Side-chain requirements for a nanobody against a bacterial GIY-YIG nuclease family protein

The site on this bacterial GIY-YIG nuclease family protein posed a problem of mixed chemistry. Its largely helical surface placed aliphatic side chains, which favor burial, beside charged and amide groups, which are costly to remove from water without a hydrogen-bonding partner. All structures and effects described here were computed, and none was measured.

Target: MDAEIADYIASVILLAKATFHSVQHSTDSTPKRSILRLEAGYGSYRVLVTELFSDNRRRKYRYYLLQDNYVEAGFDNSPDPRAIRLKYGSIGQAHVGELIPHLHQVDKTELTLTDEIVFQAFVQWLQENYPTPS

Starting nanobody: QVQLVESGGGLVQAGDSLRLSCAASGLRLGLYNMGWFRQAPGREREFVASIQPDGTKDYGTDSVKGRFAISRDNAKNTMYLQMNSLKPEDTAVYYCAAARRPPGGKFDFYWGQGTQVTVSS

Predicted complex (target, then binder):
Amino acid sequence: MDAEIADYIASVILLAKATFHSVQHSTDSTPKRSILRLEAGYGSYRVLVTELFSDNRRRKYRYYLLQDNYVEAGFDNSPDPRAIRLKYGSIGQAHVGELIPHLHQVDKTELTLTDEIVFQAFVQWLQENYPTPS
Amino acid sequence: QVQLVESGGGLVQAGDSLRLSCAASGLRLGLYNMGWFRQAPGREREFVASIQPDGTKDYGTDSVKGRFAISRDNAKNTMYLQMNSLKPEDTAVYYCAAARRPPGGKFDFYWGQGTQVTVSS
Repeated sequence: MDAEIADYIASVILLAKATFHSVQHSTDSTPKRSILRLEAGYGSYRVLVTELFSDNRRRKYRYYLLQDNYVEAGFDNSPDPRAIRLKYGSIGQAHVGELIPHLHQVDKTELTLTDEIVFQAFVQWLQENYPTPS
Repeated sequence: QVQLVESGGGLVQAGDSLRLSCAASGLRLGLYNMGWFRQAPGREREFVASIQPDGTKDYGTDSVKGRFAISRDNAKNTMYLQMNSLKPEDTAVYYCAAARRPPGGKFDFYWGQGTQVTVSS
């Protein structure tokens, strides 16, 4: 399992280096968790990437596209009361802390539900919706 | 079917040089973003170097930059990593990788099986 997570994290780094500029990253691994943090440039945008694997089955991710401090888009599955309300119709007692994939837009003022995605899907989405000259 | 096969690893002493090769079949290496990664025992897999189709190169850390050089030979469909002034901390399994995102197409990503490099003090 750790080898599988290590392979995925390396693939994220290689694809980021191939897609973005000024890539900086760090990894931190313990027997219970692995974290990748990555910051890069994409044209005039800044890209923030987090991949967190806590125990072998729970994965959290954040893929944010920023212009200065403005959130152009943010794919995320961290707990969010707005995502709970959108999925279940109310901020549910039993759903607090649930990982619900979602997309932030318009500086996080709009939120839509998504499927869970991987970094490669984010890159594809980014290049289709925010193409850069080059 | 796509294969990436690393070779050139071995046991050397500190200060020695090695050249690793990554031979590709089933893909045209010059169309891919190619890279080297390494993994030491008990450590996470670490980015070492990459070369893009346009020839742009990148290196993982300042200690690797200046000692290691990535290159490729498209006619032989092979990528290389020249490693000079080797140190014991360079001891690892070295993996090559290939990545390509065609416009509107599926993401292609492949790993090699790795080659061991051991640098004794």

Both chains were numbered sequentially, without an antibody numbering scheme. In the starting model, the binder's framework residues F37, F47 and W111 together covered target A10, I13 and L14. Binder R45 and D58 formed salt bridges with target D7 and K17, respectively, while E44 hydrogen-bonded to target T27 and S29. CDR3 lay along target S11, L14, L15, Q120 and Q124. Each candidate was made from, and compared with, the best design so far, termed the incumbent.

(1) A97M/F109Q lowered predicted affinity. In the binder's CDR3, A97 had grazed target L14 and F109 had rested on target S11, but the candidate could not be placed reliably. Either crowding by methionine or loss of the aromatic ring may have been responsible.

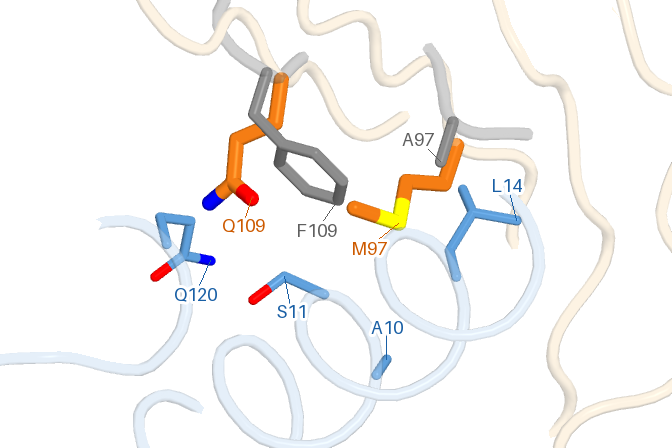
A97M/F109Q near target A10, S11, L14 and Q120, with old side chains gray, new ones orange and target residues blue. Here and below, any dashes link polar atoms that lie close in one sampled model; the discussion ignores those that don't recur across predictions.

(2) G35N, in CDR1, was predicted to be damaging. The glycine had made marginal contact with target L14, and no dependable complex emerged with asparagine. A polar amide was plausibly a poor fit in a confined space beside leucine.

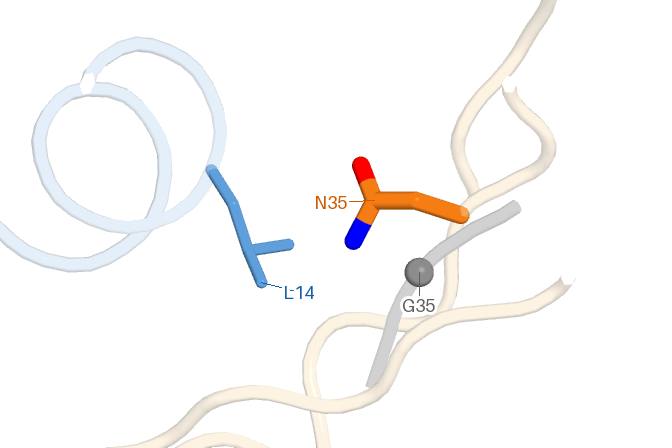
G35N beside target L14.

(3) With D58E, in CDR2, predicted binding was reduced. The aspartate had lain against target K17 in a salt bridge, whereas the glutamate candidate's binding mode was uncertain. Since the charge was preserved, the added length may have mattered, although the contacts did not show how.

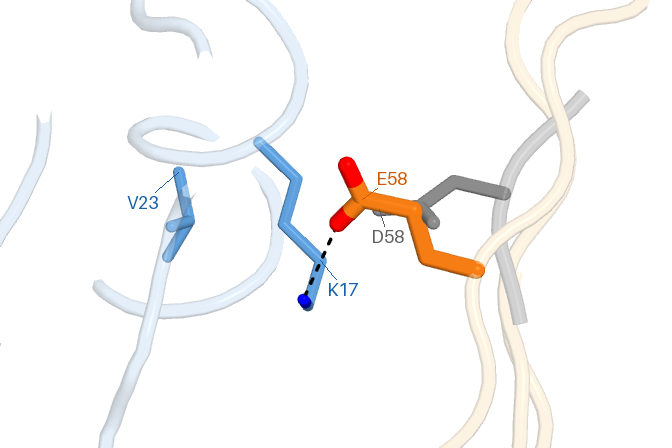
D58E with target K17 and V23.

(4) A99L, in CDR3, increased predicted affinity and became the incumbent. Alanine had reached only target L14, while leucine contacted both L14 and L15. The longer, branched side chain probably buried more of this hydrophobic helical face.

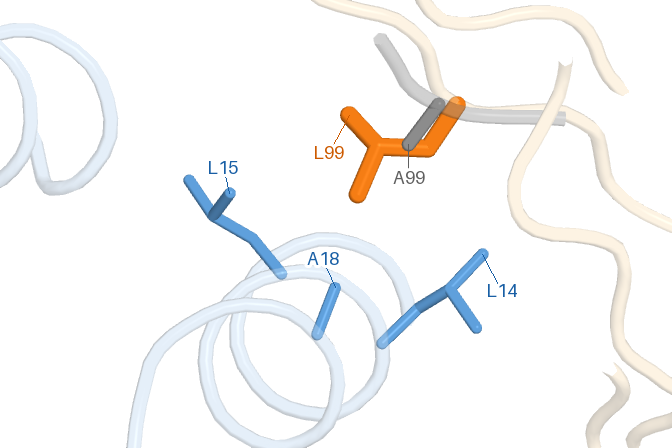
A99L with target L14, L15 and A18.

(5) G105S/F109L, both in CDR3, came out behind in the prediction. Serine lost the glycine's faint contact with target Q124, while leucine stayed against target S11, and binder E44 gained contact with target M1. These small changes did not identify a cause, and A99L remained the only retained mutation.

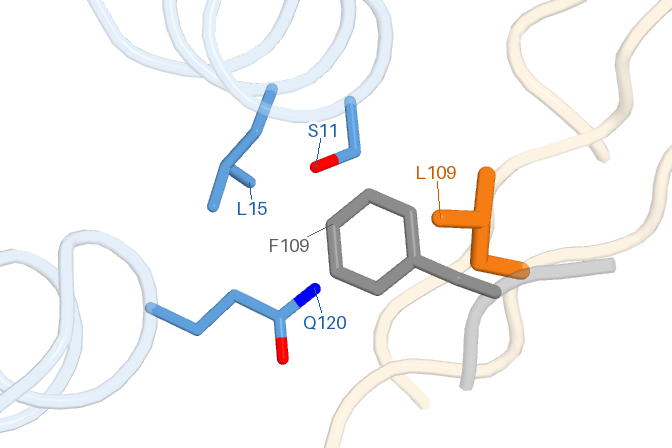
F109L with target S11, L15 and Q120.

(6) Q52R/R101L greatly improved predicted binding, and both mutations were carried forward. In CDR2, Q52 had only brushed target K17 and A18. Arginine lay against A18 and hydrogen-bonded to the backbone of K17, A18 and F20, where carbonyls near the end of a helix would suit its guanidinium group. In CDR3, position 101 exchanged a hydrogen bond to target Q127 for leucine contacts with L15, Q120, V123 and Q124, apparently filling a partly nonpolar patch between helices. Neighboring contacts also shifted, with binder L99 and F107 reaching target S11 and F107 leaving L15. The gain could not be apportioned between the mutations.

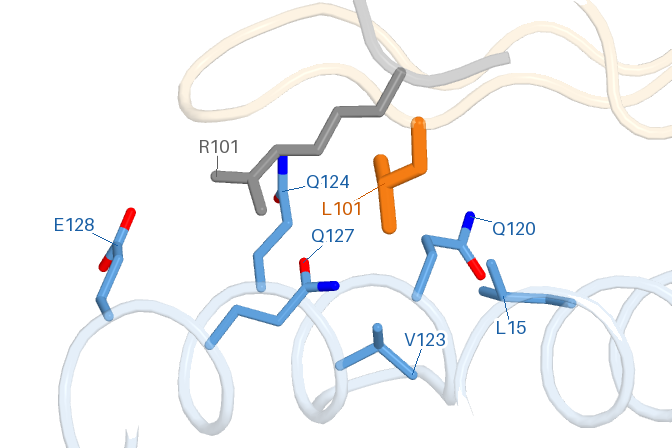
R101L with target L15, Q120, V123, Q124, Q127 and E128.

(7) For N33D/F109Y, predicted affinity was lower. CDR1 position 33 still contacted target A18, while tyrosine gained a hydrogen bond to the backbone of target S11 but lost the phenylalanine's contact with A10. Binder R52 also lost its hydrogen bond to A18, and F107 its contact with S11. The new polar interaction apparently did not offset these losses.

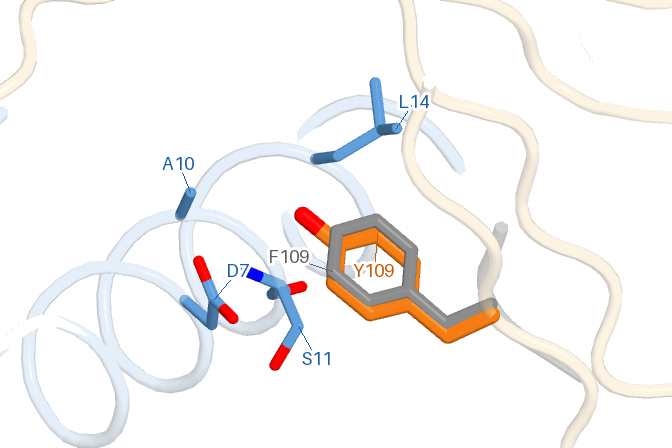
F109Y with target D7, A10, S11 and L14.

(8) G105S alone caused a large decrease in predicted affinity. Glycine and serine both hydrogen-bonded to target Q124 through their backbone, and binder F37 and E44 gained contacts with target I13 and T27, respectively. The contacts thus left the penalty unexplained, though it implicated serine in the result of candidate 5.

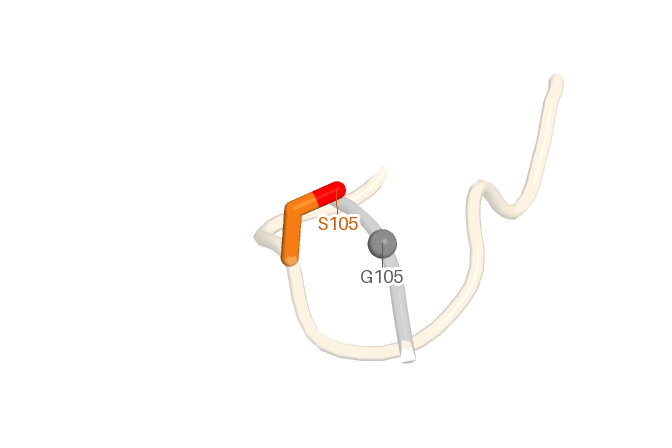
G105S, with no target residue near enough to be drawn.

(9) The CDR3 pair P102L/F107L was predicted to be advantageous and became the incumbent. Proline had skimmed target Q124, whereas L102 had no persistent partner. L107 kept the phenylalanine's contact with target Q120 but not with S11. Since no contact was gained, any explanation was tentative: removing proline may have relaxed the loop, or the smaller residue at 107 may have fitted better.

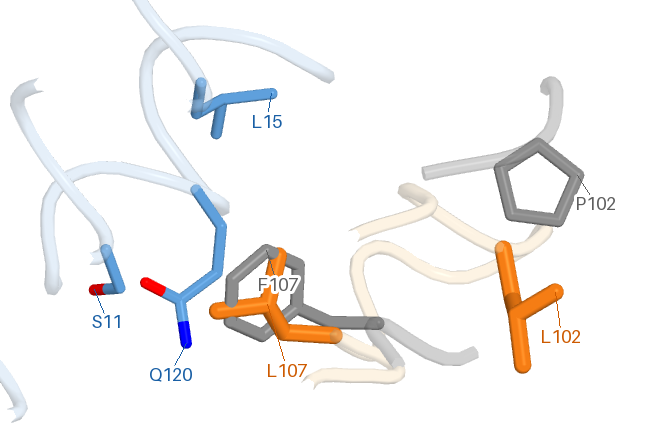
P102L/F107L with target S11, L15 and Q120.

(10) N33F/L107Y fell far behind in the prediction. The new rings kept the old contacts, with target A18 and Q120, respectively. However, binder R45 lost its salt bridge with target D7, and R52 lost its hydrogen bonds to the K17 and F20 backbone. Added bulk at one or both positions may have displaced the binder from these polar partners.

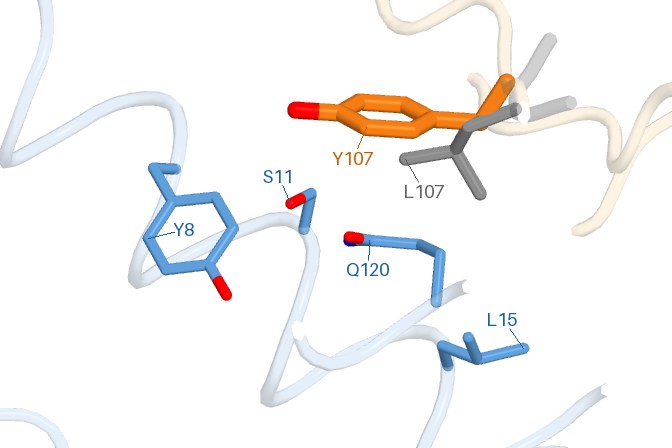
L107Y with target Y8, S11, L15 and Q120.

(11) L102S left predicted binding essentially unchanged, and the incumbent stood. Neither leucine nor serine engaged the target consistently, suggesting that the gain in candidate 9 had not depended on a hydrophobic side chain here.

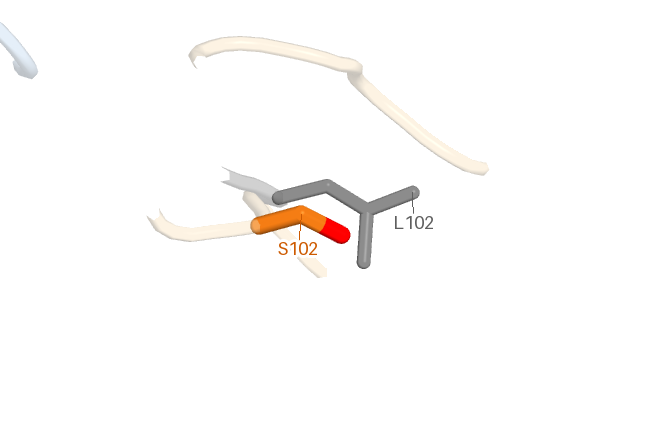
L102S, with no target residue within drawing range.

(12) Predicted affinity decreased with R52D/L102Q. Aspartate retained none of the arginine's interactions with target K17, A18 and F20, while position 102 remained free of stable contacts. R52D was the likelier cause, because a short carboxylate cannot donate hydrogen bonds to backbone carbonyls and position 102 had already accepted a polar residue.

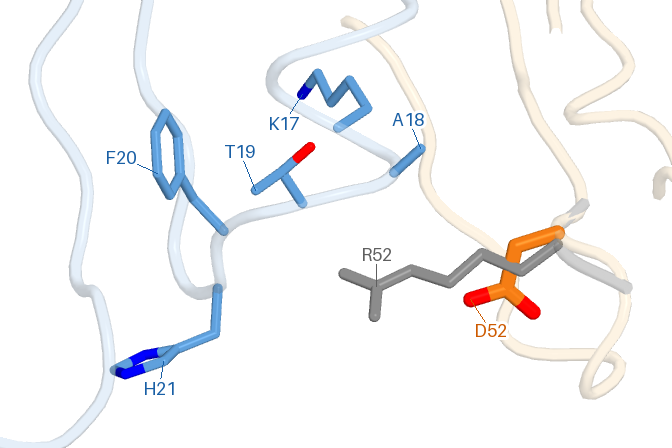
R52D with target K17, A18, T19, F20 and H21.

(13) The CDR1 pair N33F/G35F was predicted to be severely damaging. The binder adopted a different pose, in which position 33 left target A18 for V118, Q120 and A121, and position 35 left L14 for Q120. The original arrangement probably lacked room for one or both rings.

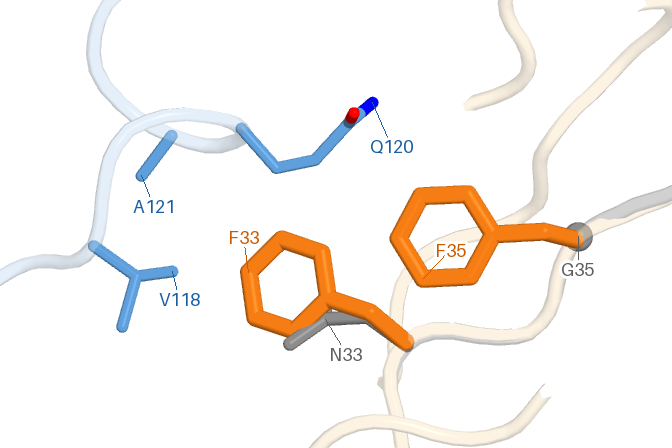
N33F/G35F with target V118, Q120 and A121, the old binder laid onto the new pose.

(14) With G35Q/Y59R, predicted affinity was much lower. G35 and the CDR2 residue Y59 had lightly touched target L14 and K17, respectively, and the candidate yielded no trustworthy complex. Crowding at 35 would fit the earlier asparagine and phenylalanine results, although arginine near the positive K17 may also have contributed.

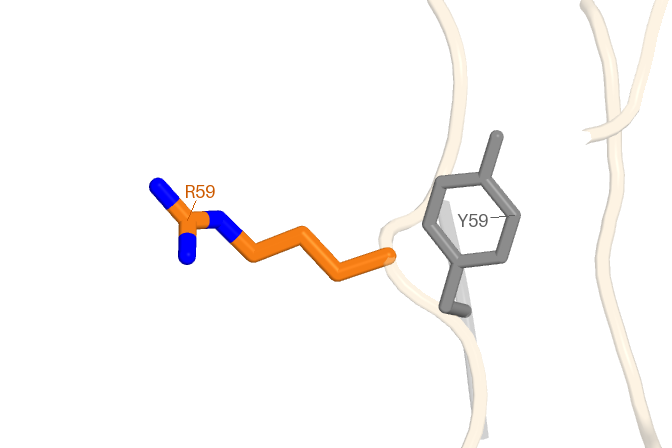
Y59R laid onto the earlier design's pose, with no target residue near enough to be drawn.

(15) L102I/F109L was predicted to be tolerated but was not retained. Position 102 still had no regular partner, and leucine at 109 replaced the ring's contacts with target A10 and S11 by glancing ones with D7 and S11. An aromatic residue therefore appeared dispensable at 109 in this background.

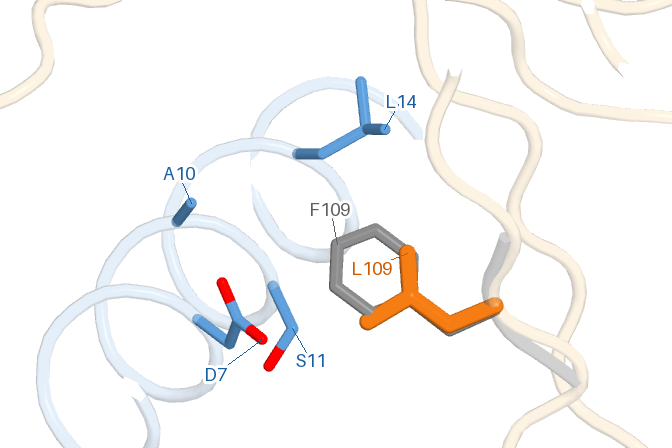
F109L with target D7, A10, S11 and L14.

(16) G105A made no appreciable difference to predicted affinity, so glycine was kept. Where glycine had grazed target Q120 and Q124, alanine lay against A121 and Q124 and hydrogen-bonded to Q124 through its backbone. The position evidently had room for a methyl group, so the earlier serine penalty may have involved the hydroxyl, although the backgrounds differed.

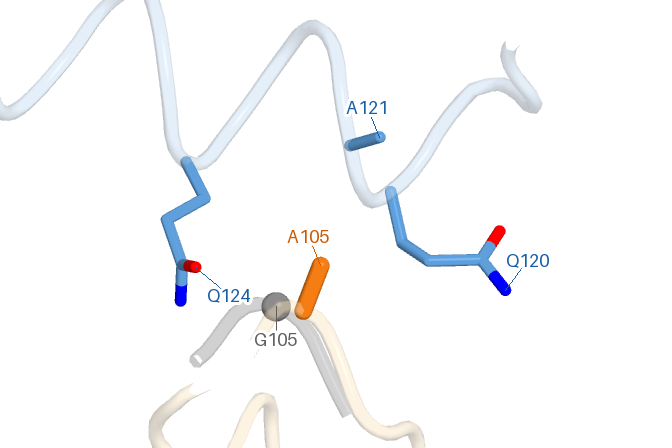
G105A with target Q120, A121 and Q124.

(17) D58S/G105A came out level with the incumbent in the prediction and was not adopted. S58 lost the salt bridge to target K17 and kept only slight contact. A105 lay against target Q120 and A121, and the backbones of both A105 and L102 hydrogen-bonded to Q124. Because G105A alone had been neutral, the salt bridge was probably either of little value here or compensated by the loop contacts.

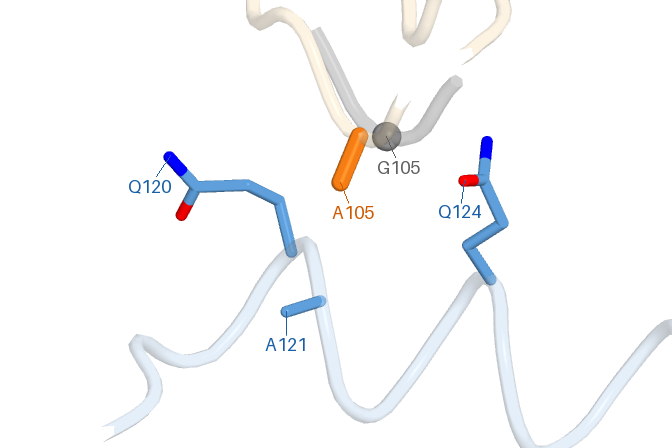
G105A with target Q120, A121 and Q124, in the candidate that also carried D58S.

The best design overall was candidate 9, carrying Q52R/A99L/R101L/P102L/F107L. Its predicted binding was far better than that of the starting nanobody, and its interface was modelled with confidence.

Final nanobody: QVQLVESGGGLVQAGDSLRLSCAASGLRLGLYNMGWFRQAPGREREFVASIRPDGTKDYGTDSVKGRFAISRDNAKNTMYLQMNSLKPEDTAVYYCAALRLLPGGKLDFYWGQGTQVTVSS

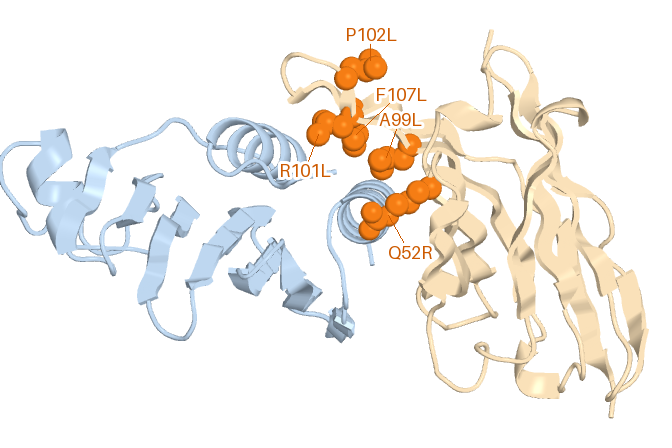
The final complex, with the target pale blue, the binder pale orange and side chains that differ from the start shown as orange spheres.

Taken together, the predictions favored aliphatic coverage of target L14, L15 and V123 by binder L99 and L101, with a long hydrogen-bond donor, R52, at the backbone of target K17, A18 and F20. Of the retained mutations, only A99L was tested alone. Binder L107 against target Q120 and a nonpolar residue at 109 near S11 completed the CDR3 surface. The framework supplied aromatic cover for the helix through F37, F47 and W111, and polar contacts through E44 and R45, although these positions were never varied.

Binder position 102 accepted leucine, isoleucine or serine, position 105 glycine or alanine, and position 58 aspartate or, alongside G105A, serine. The predictions disfavored replacing G35 and introducing glutamate at 58 or serine at 105. With less certainty, since each was tested only in combination, they also argued against aspartate at 52, aspartate or phenylalanine at 33, arginine at 59, methionine at 97, tyrosine at 107, and glutamine or tyrosine at 109.